User: The target is a syntaxin N-terminal domain-containing protein from commelinids.

Target sequence: MKEYNEASKLADDISSMIVDRGSLPQSGPEIMRHTSAIRRKITILGTRLDSLEALLSKIPPKSITDKELHKRQDTLSNLKSKAKQMAASFNMSNFANRAYL

Starting nanobody, numbered sequentially along the chain: EVQLVESGGGLVQTGGSLRLSCTASGSILRFLAMGWYRQVPGTQYELVAGITRNGNIMYEDSVKGRFTISRDNAKNTLYLQMNSLKPEDTGMYYCAGLYIVNGSISWGQGTQVTVSS

Computed backbone of the complex, before any changes:
């Protein structure tokens, strides 16, 4: 499903940006813009996953095989778990960076 | 990769205490910060206590005065002393470490804490 692939790509992008933040100056406009961009993308990903969950619950039973339904459910579950872990990693990074100031 | 293994969870009555331990397979000095997260099902992971390599500590407001984070660098172990436990403290508790090198986070498998009324 194209929308699931787009959500997965966004999750990968967020993961890369969190890693890249460690190579930026600890303060100043560059890390502030980068941090804001990460926060916005996490919010967008959460909204997209909520939308996908809602759409999945509305699929008529006759319009999808059990195998395809389970595949989408598993993909969504994995993306939601990854999104929660990325948000947690971002949260600890913010704590660690403030402690150096 | 440093592996983290939690222990010390369990069932306890309101007002009780538990001590969580997190043993690392290597030096915890590789982490910029370590912490304890908890998850209530269906919610995001909440950082309840954290400690930086320099010894700076944070607590989530609802656990201040009741929980104490500490570490033993020689044993590569992180601790969470949990006193005056409430049913609201029920959840899966995870040890986590934020690597200095690339800013990635290593997670333990979690230990269940259940506080009955």
């Amino acid at each position: 499903m194209k929308e699931y692939n787009e959500a997965s790509k966004l999750a990968d992008d967020i993961s890369s940006m969190i890693v890249d933040r460690g190579s930026l100056p600890q303060s100043g406009p560059e890390i502030m813009r980068h941090t804001s961009a990460i926060r916005r993308k996490i919010t967008i990903l959460g909204t997209r996953l909520d939308s996908l969950e809602a759409l999945l619950s509305k699929i008529p039973p006759k319009s999808i095989t059990d195998k395809e339904l389970h595949k989408r459910q598993d993909t969504l579950s994995n993306l939601k778990s990854k999104a929660k872990q990325m948000a947690a990693s971002f949260n600890m990074s913010n704590f660690a960076n403030r402690a150096y100031l | 990769e440093v592996q983290l293994v939690e222990s010390g969870g369990g069932l306890v009555q309101t007002g009780g205490s538990l001590r969580l331990s997190c043993t690392a397979s290597g030096s915890i000095l590789r982490f910029l910060a370590m912490g304890w997260y908890r998850q209530v099902p269906g919610t995001q992971y909440e950082l309840v206590a954290g400690i930086t390599r320099n010894g700076n500590i944070m607590y989530e407001d609802s656990v201040k005065g009741r929980f104490t984070i500490s570490r033993d660098n020689a044993k590569n172990t992180l601790y969470l002393q949990m006193n005056s436990l409430k049913p609201e403290d029920t959840g899966m508790y995870y040890c986590a470490g934020l690597y200095i090198v690339n800013g990635s986070i290593s997670w333990g498998q979690g230990t269940q804490v259940t506080v009955s009324s």

Reply: All the structures and outcomes discussed here are model predictions, not experimental measurements.

User: What does G35E/T52V do to the nanobody?

Reply: It is predicted to weaken binding. Originally, CDR1's Gly35 grazes target Met92, and CDR2's Thr52 packs against target Phe95 and Ala99. The variant has no reliable pose. A charged glutamate may fit poorly beside methionine, but either mutation could be responsible. The starting sequence remains the working design.

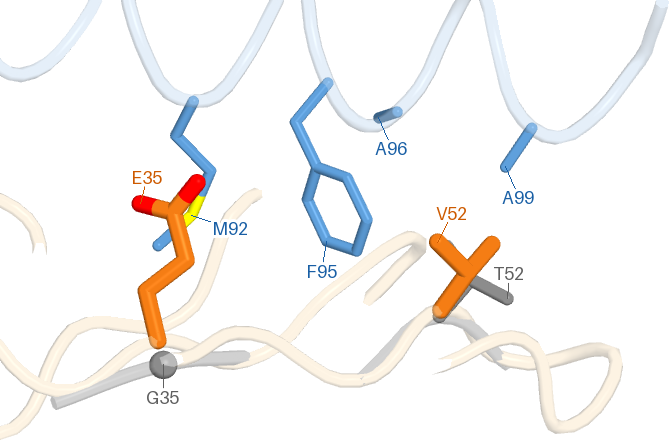
G35E/T52V overlaid on the earlier pose near target Met92, Phe95 and Ala99, with old side chains gray, new ones orange and target residues blue. The close-ups each come from a single predicted structure, whose polar contacts are dashed; the text counts only contacts that most of the models share.

User: And I105L, in CDR3?

Reply: Predicted affinity rises, and this becomes the working design. Ile105 rests on target Ser89 and Met92; leucine keeps both and adds Ala88. The nanobody's framework Leu47 also gains contact with Met92. Branching farther from the backbone probably suits this helical surface.

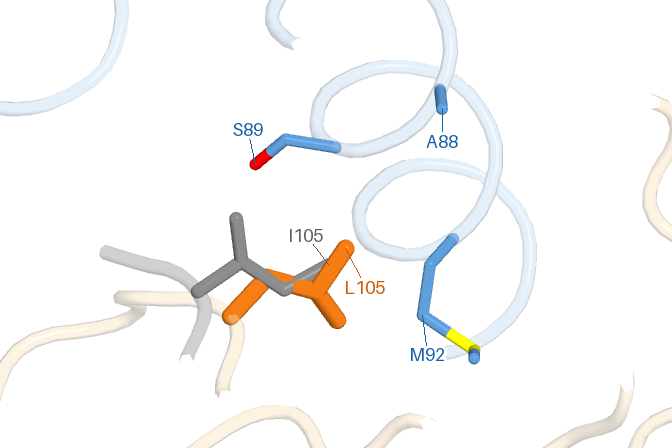
I105L beside target Ala88, Ser89 and Met92.

User: What about L32V/G35Y?

Reply: The calculation strongly disfavors the pair, so it is dropped. CDR1's Leu32 had lain against target Ala96 and Tyr100, but now no dependable pose emerges. Valine may fall short, or tyrosine at 35 may crowd target Met92.

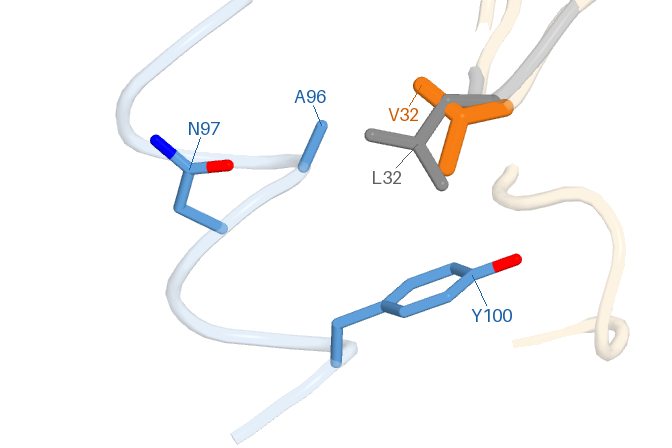
L32V overlaid on the earlier pose near target Ala96 and Tyr100.

User: How does N56R/G103N fare?

Reply: It is predicted to stabilize the complex and joins the working design. In CDR2, Asn56 touched target Ala99 and hydrogen-bonded to its backbone. Arg56 bonds to target Phe95's backbone instead and packs against Phe95 and Arg98, despite the latter's like charge. CDR3's position 103 has no steady contact before or after. Arginine's reach is a plausible explanation, though neither mutation is isolated.

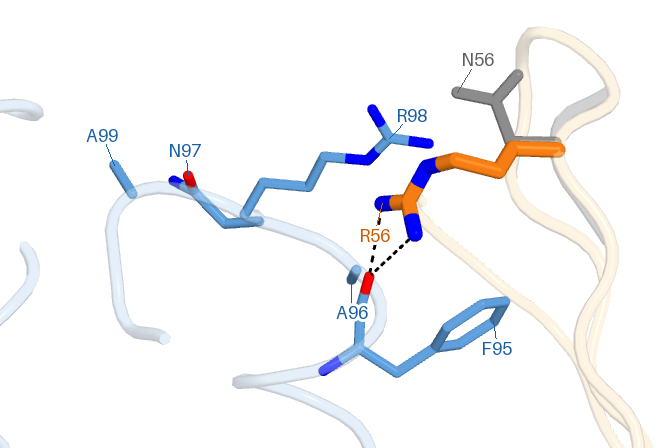
N56R with target Phe95, Arg98 and Ala99.

User: What happens with I100R/V101R?

Reply: This CDR3 pair is predicted to be helpful and is carried forward. Neither original residue holds a steady contact. Arg100 still has none, while Arg101 brushes target Gly22 and Gln26. Arginine suits exposed positions better than hydrophobic residues do, but such faint contacts hardly explain the gain.

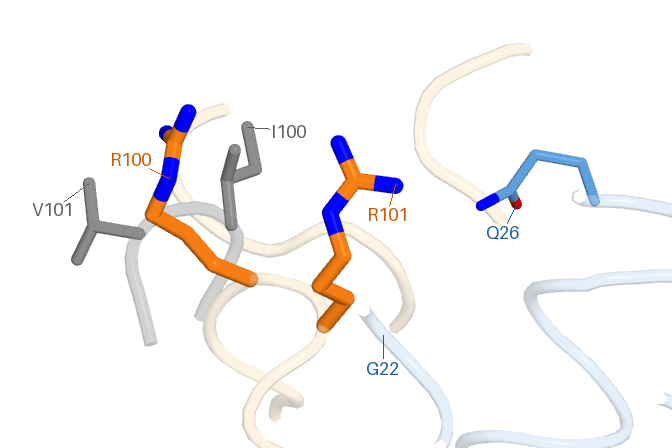
I100R/V101R near target Gly22 and Gln26, with the old binder overlaid on the new pose.

User: And I57V/L105Y?

Reply: Predicted affinity falls sharply, so the working design stands. CDR2's Ile57 only skimmed target Phe95, whereas Leu105 sat against target Ala88, Ser89 and Met92. The variant cannot be placed confidently. Tyrosine may be too bulky there, although valine could contribute.

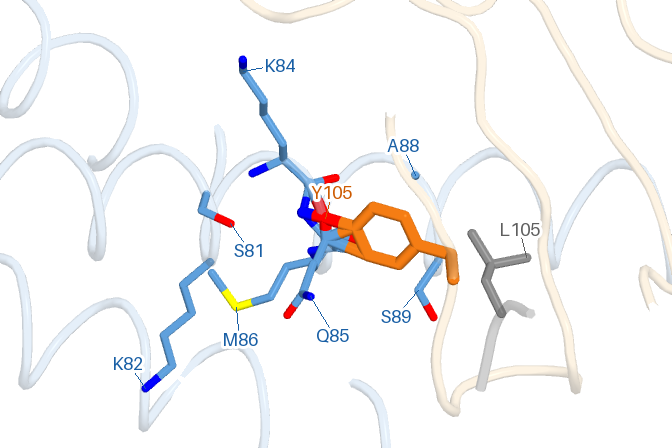
L105Y near target Gln85, Ala88 and Ser89.

User: What comes of G35T/I51M?

Reply: It is predicted to be very harmful and is discarded. Gly35 and CDR2's Ile51 lightly touched target Met92 and Phe95, respectively, and the variant has no trustworthy pose. Position 35 may lack room for a side chain, though it again changes alongside another residue.

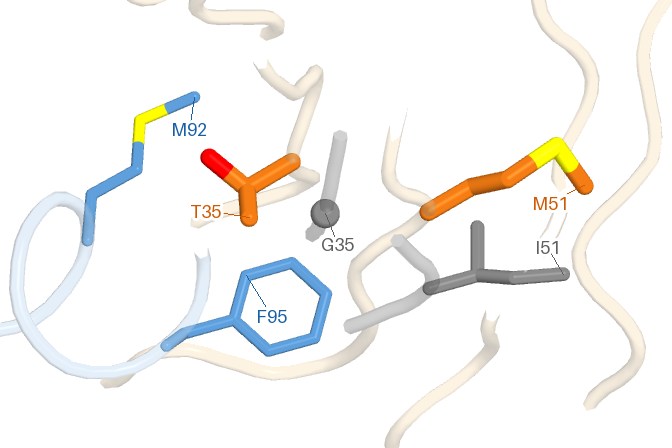
G35T/I51M beside target Met92 and Phe95.

User: What about A96G/L105I?

Reply: This is predicted to weaken binding greatly, so Ala96 and Leu105 stay in the nanobody. Isoleucine keeps target Ser89 and Met92 but gives up Ala88, undoing the earlier gain. Position 96, at the base of CDR3, grazes Met92 either way, though glycine might loosen the loop's support.

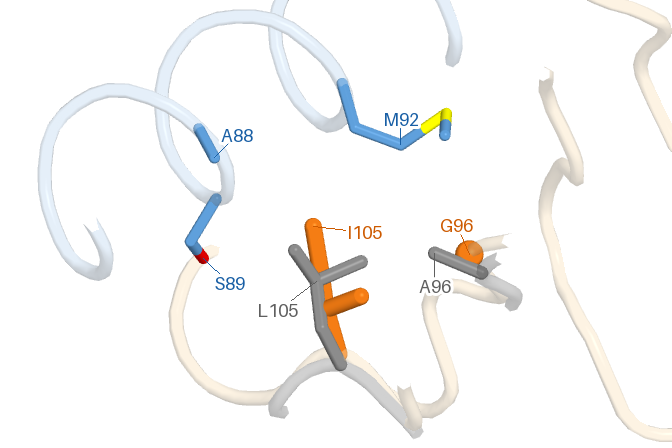
A96G/L105I with target Ala88, Ser89 and Met92.

User: How does T52I/R56N compare?

Reply: The calculation disfavors it, and it is not kept. Ile52 extends threonine's contact with target Phe95 to Ala96, Ala99 and Tyr100, and the nanobody's Arg101 gains a hydrogen bond to target Asn97. However, Asn56 trades arginine's hold on target Phe95 and Arg98 for a bond to Ala99's backbone. That loss may outweigh the additions.

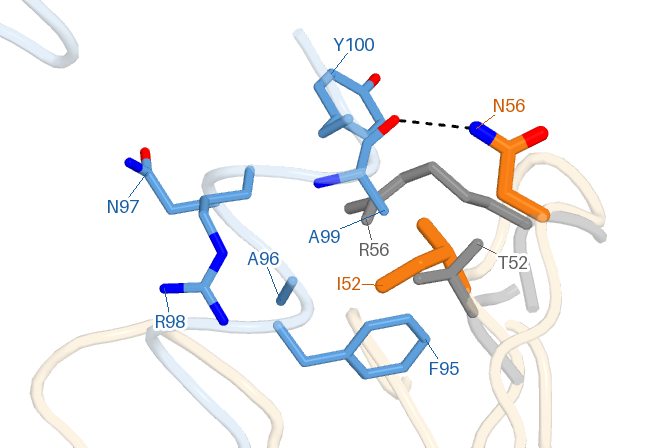
T52I/R56N among target Phe95, Ala96, Arg98, Ala99 and Tyr100.

User: And G50T/I57L, both in CDR2?

Reply: They are predicted to destabilize the complex markedly and are set aside. Thr50 presses on target Phe95, which glycine only grazed, while position 57 remains a glancing contact. Meanwhile, the nanobody's Ala33 loses Phe95, and its Arg56 loses target Arg98. The added bulk may displace better packing.

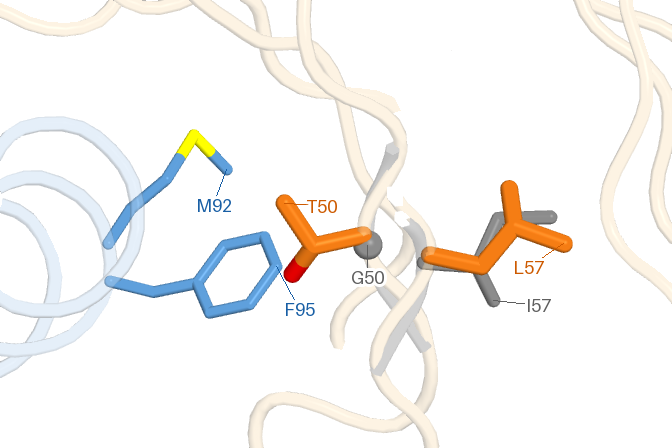
G50T/I57L near target Met92 and Phe95.

User: What does R101T/L105S do?

Reply: Predicted affinity falls steeply, leaving the working design unchanged. Thr101 loses arginine's light touch on target Gly22 and Gln26. Ser105 hydrogen-bonds to target Ser89 but surrenders leucine's packing there and on Ala88 and Met92. The nanobody's Leu32 and Trp107 pick up target Ala96 and Gln85, respectively, apparently too little to replace that hydrophobic cover.

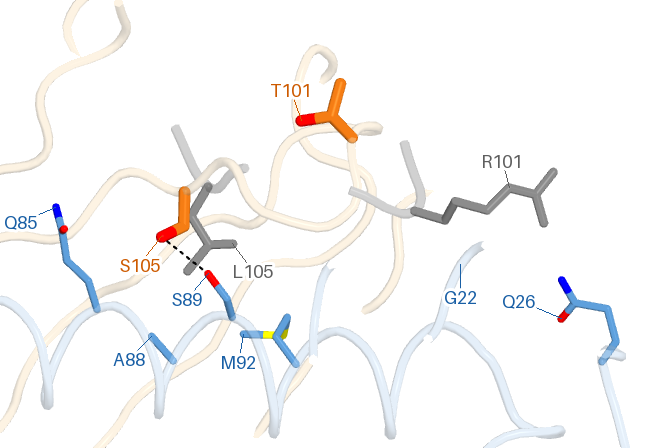
R101T/L105S with target Gly22, Gln26, Ala88, Ser89 and Met92.

User: What about T52Y alone?

Reply: It is strongly disfavored by the calculation, so Thr52 stays. Threonine fits against target Phe95, whereas tyrosine yields no convincing pose. A large ring probably cannot share that space.

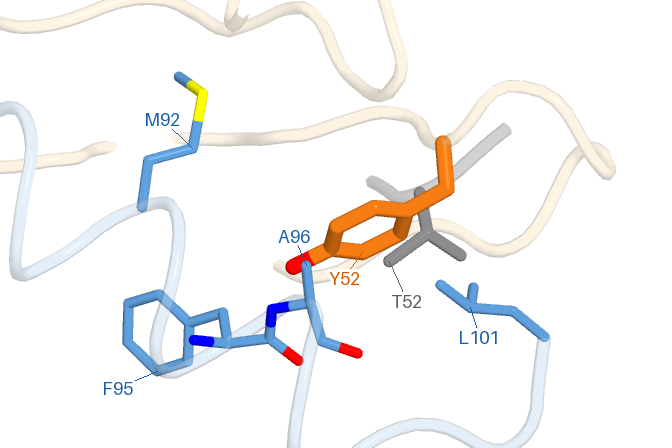
T52Y near target Met92, Phe95 and Ala96.

User: And I51Y?

Reply: It is predicted to be harmless but brings no clear gain, so the working design keeps Ile51. Both residues merely skim target Phe95, suggesting this side chain contributes little to the interface. The nanobody's Asn102 gains contact with target Val19, without evident benefit.

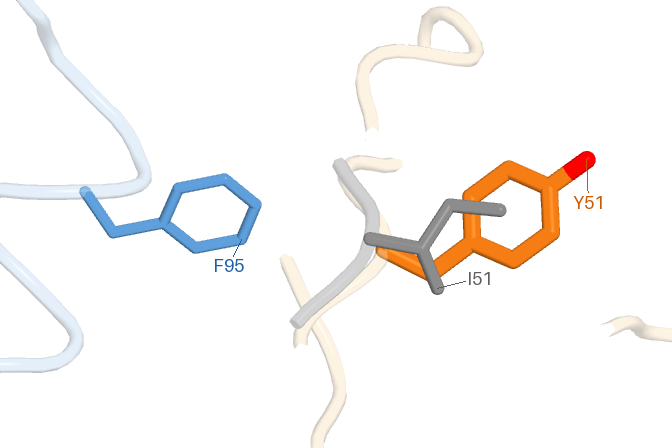
I51Y beside target Phe95.

User: How does G35D/L98G turn out?

Reply: The pair is predicted to be severely harmful and is left behind. CDR3's Leu98 had covered target Met92 and Ser93, with Gly35 just touching Met92. No reliable pose remains. Removing a hydrophobic side chain and adding a charge nearby could each spoil this patch.

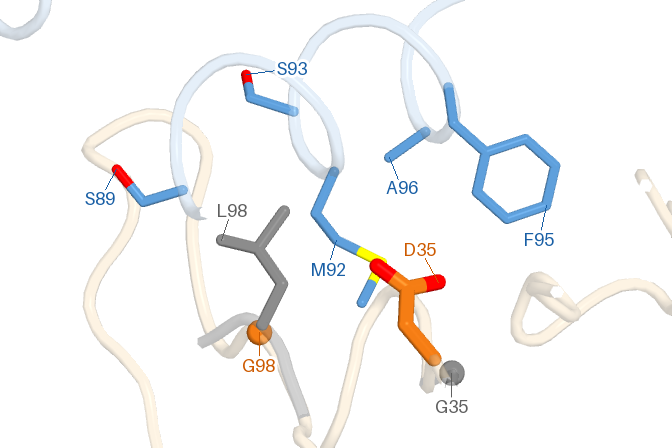
G35D/L98G overlaid on the earlier pose near target Met92 and Ser93.

User: What about R101E/N103G?

Reply: It is predicted to weaken binding and is not adopted. Glu101 loses the faint contacts with target Gly22 and Gln26, position 103 grazes target Ser89 either way, and the nanobody's Leu32 gains target Ala96. Charge or loop flexibility might matter, but the contacts offer no clear explanation.

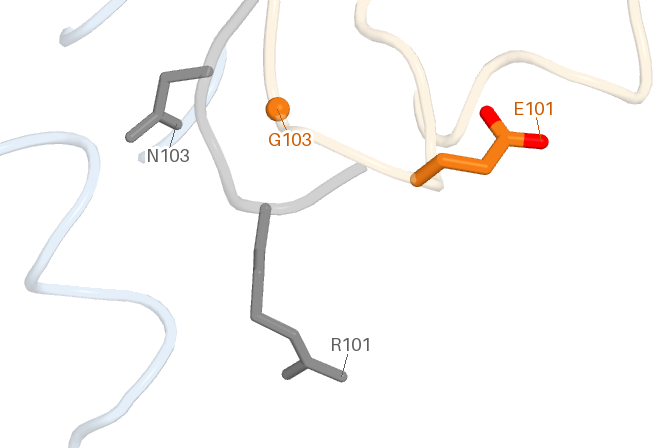
R101E/N103G with the old binder overlaid on the new pose and no target residue close enough to draw.

User: What does A96I do in the nanobody?

Reply: Predicted affinity falls substantially, so alanine stays. Isoleucine packs against target Met92, which alanine only brushed, and framework Trp107 gains packing and a hydrogen bond with target Gln85. Yet the nanobody's Tyr45 loses target Ala88, and its Leu98 loses target Ser93. The larger side chain seems to shift the surrounding fit.

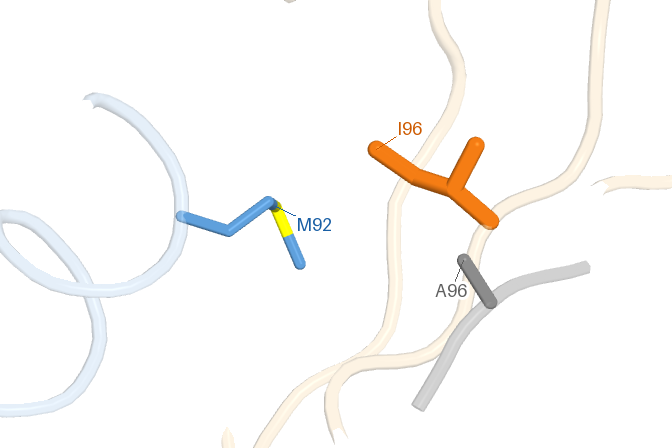
A96I against target Met92.

User: And A33G/L98K?

Reply: They are predicted to destabilize the complex severely and are dropped. CDR1's Ala33 nestled against target Met92, Phe95 and Ala96, and Leu98 against target Met92 and Ser93. The variant's placement is uncertain. Glycine removes a snug methyl group and lysine brings charge to a largely nonpolar patch; either could be costly.

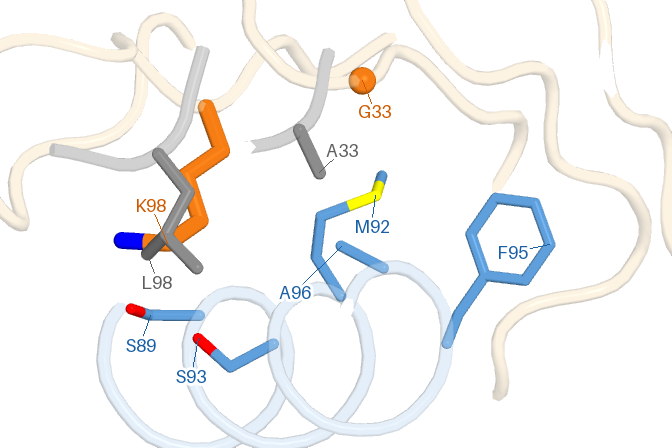
A33G/L98K overlaid on the earlier pose near target Met92, Ser93, Phe95 and Ala96.

User: What happens with A33H?

Reply: The calculation disfavors it heavily, and Ala33 stays. Histidine retains target Met92 and Phe95 but loses Ala96. The nanobody's Arg56 moves its packing and hydrogen bond from Phe95 to target Tyr100, while its Leu47 gains Phe95 and its Tyr45 loses target Ala88. The ring appears too large for the original arrangement.

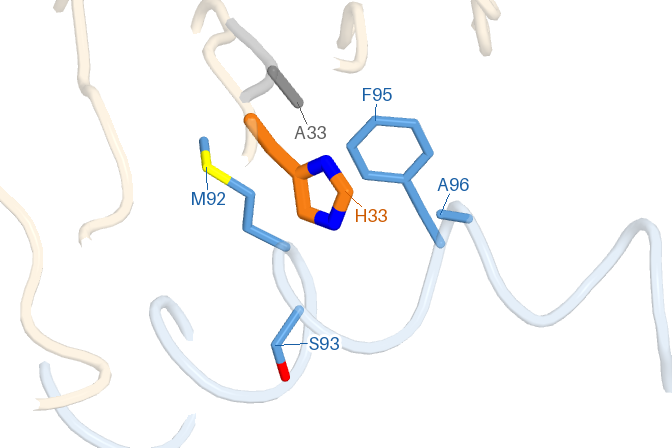
A33H with target Met92, Phe95 and Ala96.

User: Which design comes out best, and what does this target want?

Reply: The best carries N56R/I100R/V101R/G103N/I105L. Its predicted binding is far stronger than the starting nanobody's, with moderate confidence in the interface.

Final sequence: EVQLVESGGGLVQTGGSLRLSCTASGSILRFLAMGWYRQVPGTQYELVAGITRNGRIMYEDSVKGRFTISRDNAKNTLYLQMNSLKPEDTGMYYCAGLYRRNNSLSWGQGTQVTVSS

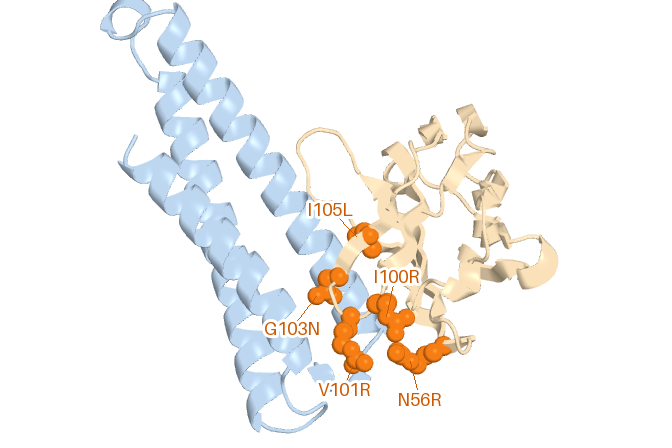
The final complex, with the target pale blue, the binder pale orange and side chains that differ from the start as orange spheres.

The predictions favor close, mostly hydrophobic packing along the target helix bearing Ala88, Met92 and Phe95. On the nanobody, Leu98 and Leu105 cover Met92 and its neighbors, with leucine preferred over isoleucine at 105. The framework contributes Leu47 against Met92 and aromatic Tyr37, Tyr45 and Trp107 around Ala88, whose backbone hydrogen-bonds to Tyr37. Target Phe95 is met by small Ala33 and Thr52, flexible Met58 and long Arg56, which also bonds to its backbone. Nanobody Arg100, Arg101 and Asn103 belong to favored pairs, but their individual roles are unclear.

The calculation argues against bulk at nanobody positions 33, 52 and 96. On the weaker evidence of paired mutations, it also favors keeping glycine at 35 and 50 and avoiding polar or tiny replacements for leucines 98 and 105. An added contact is a poor guide when it displaces the packing around it.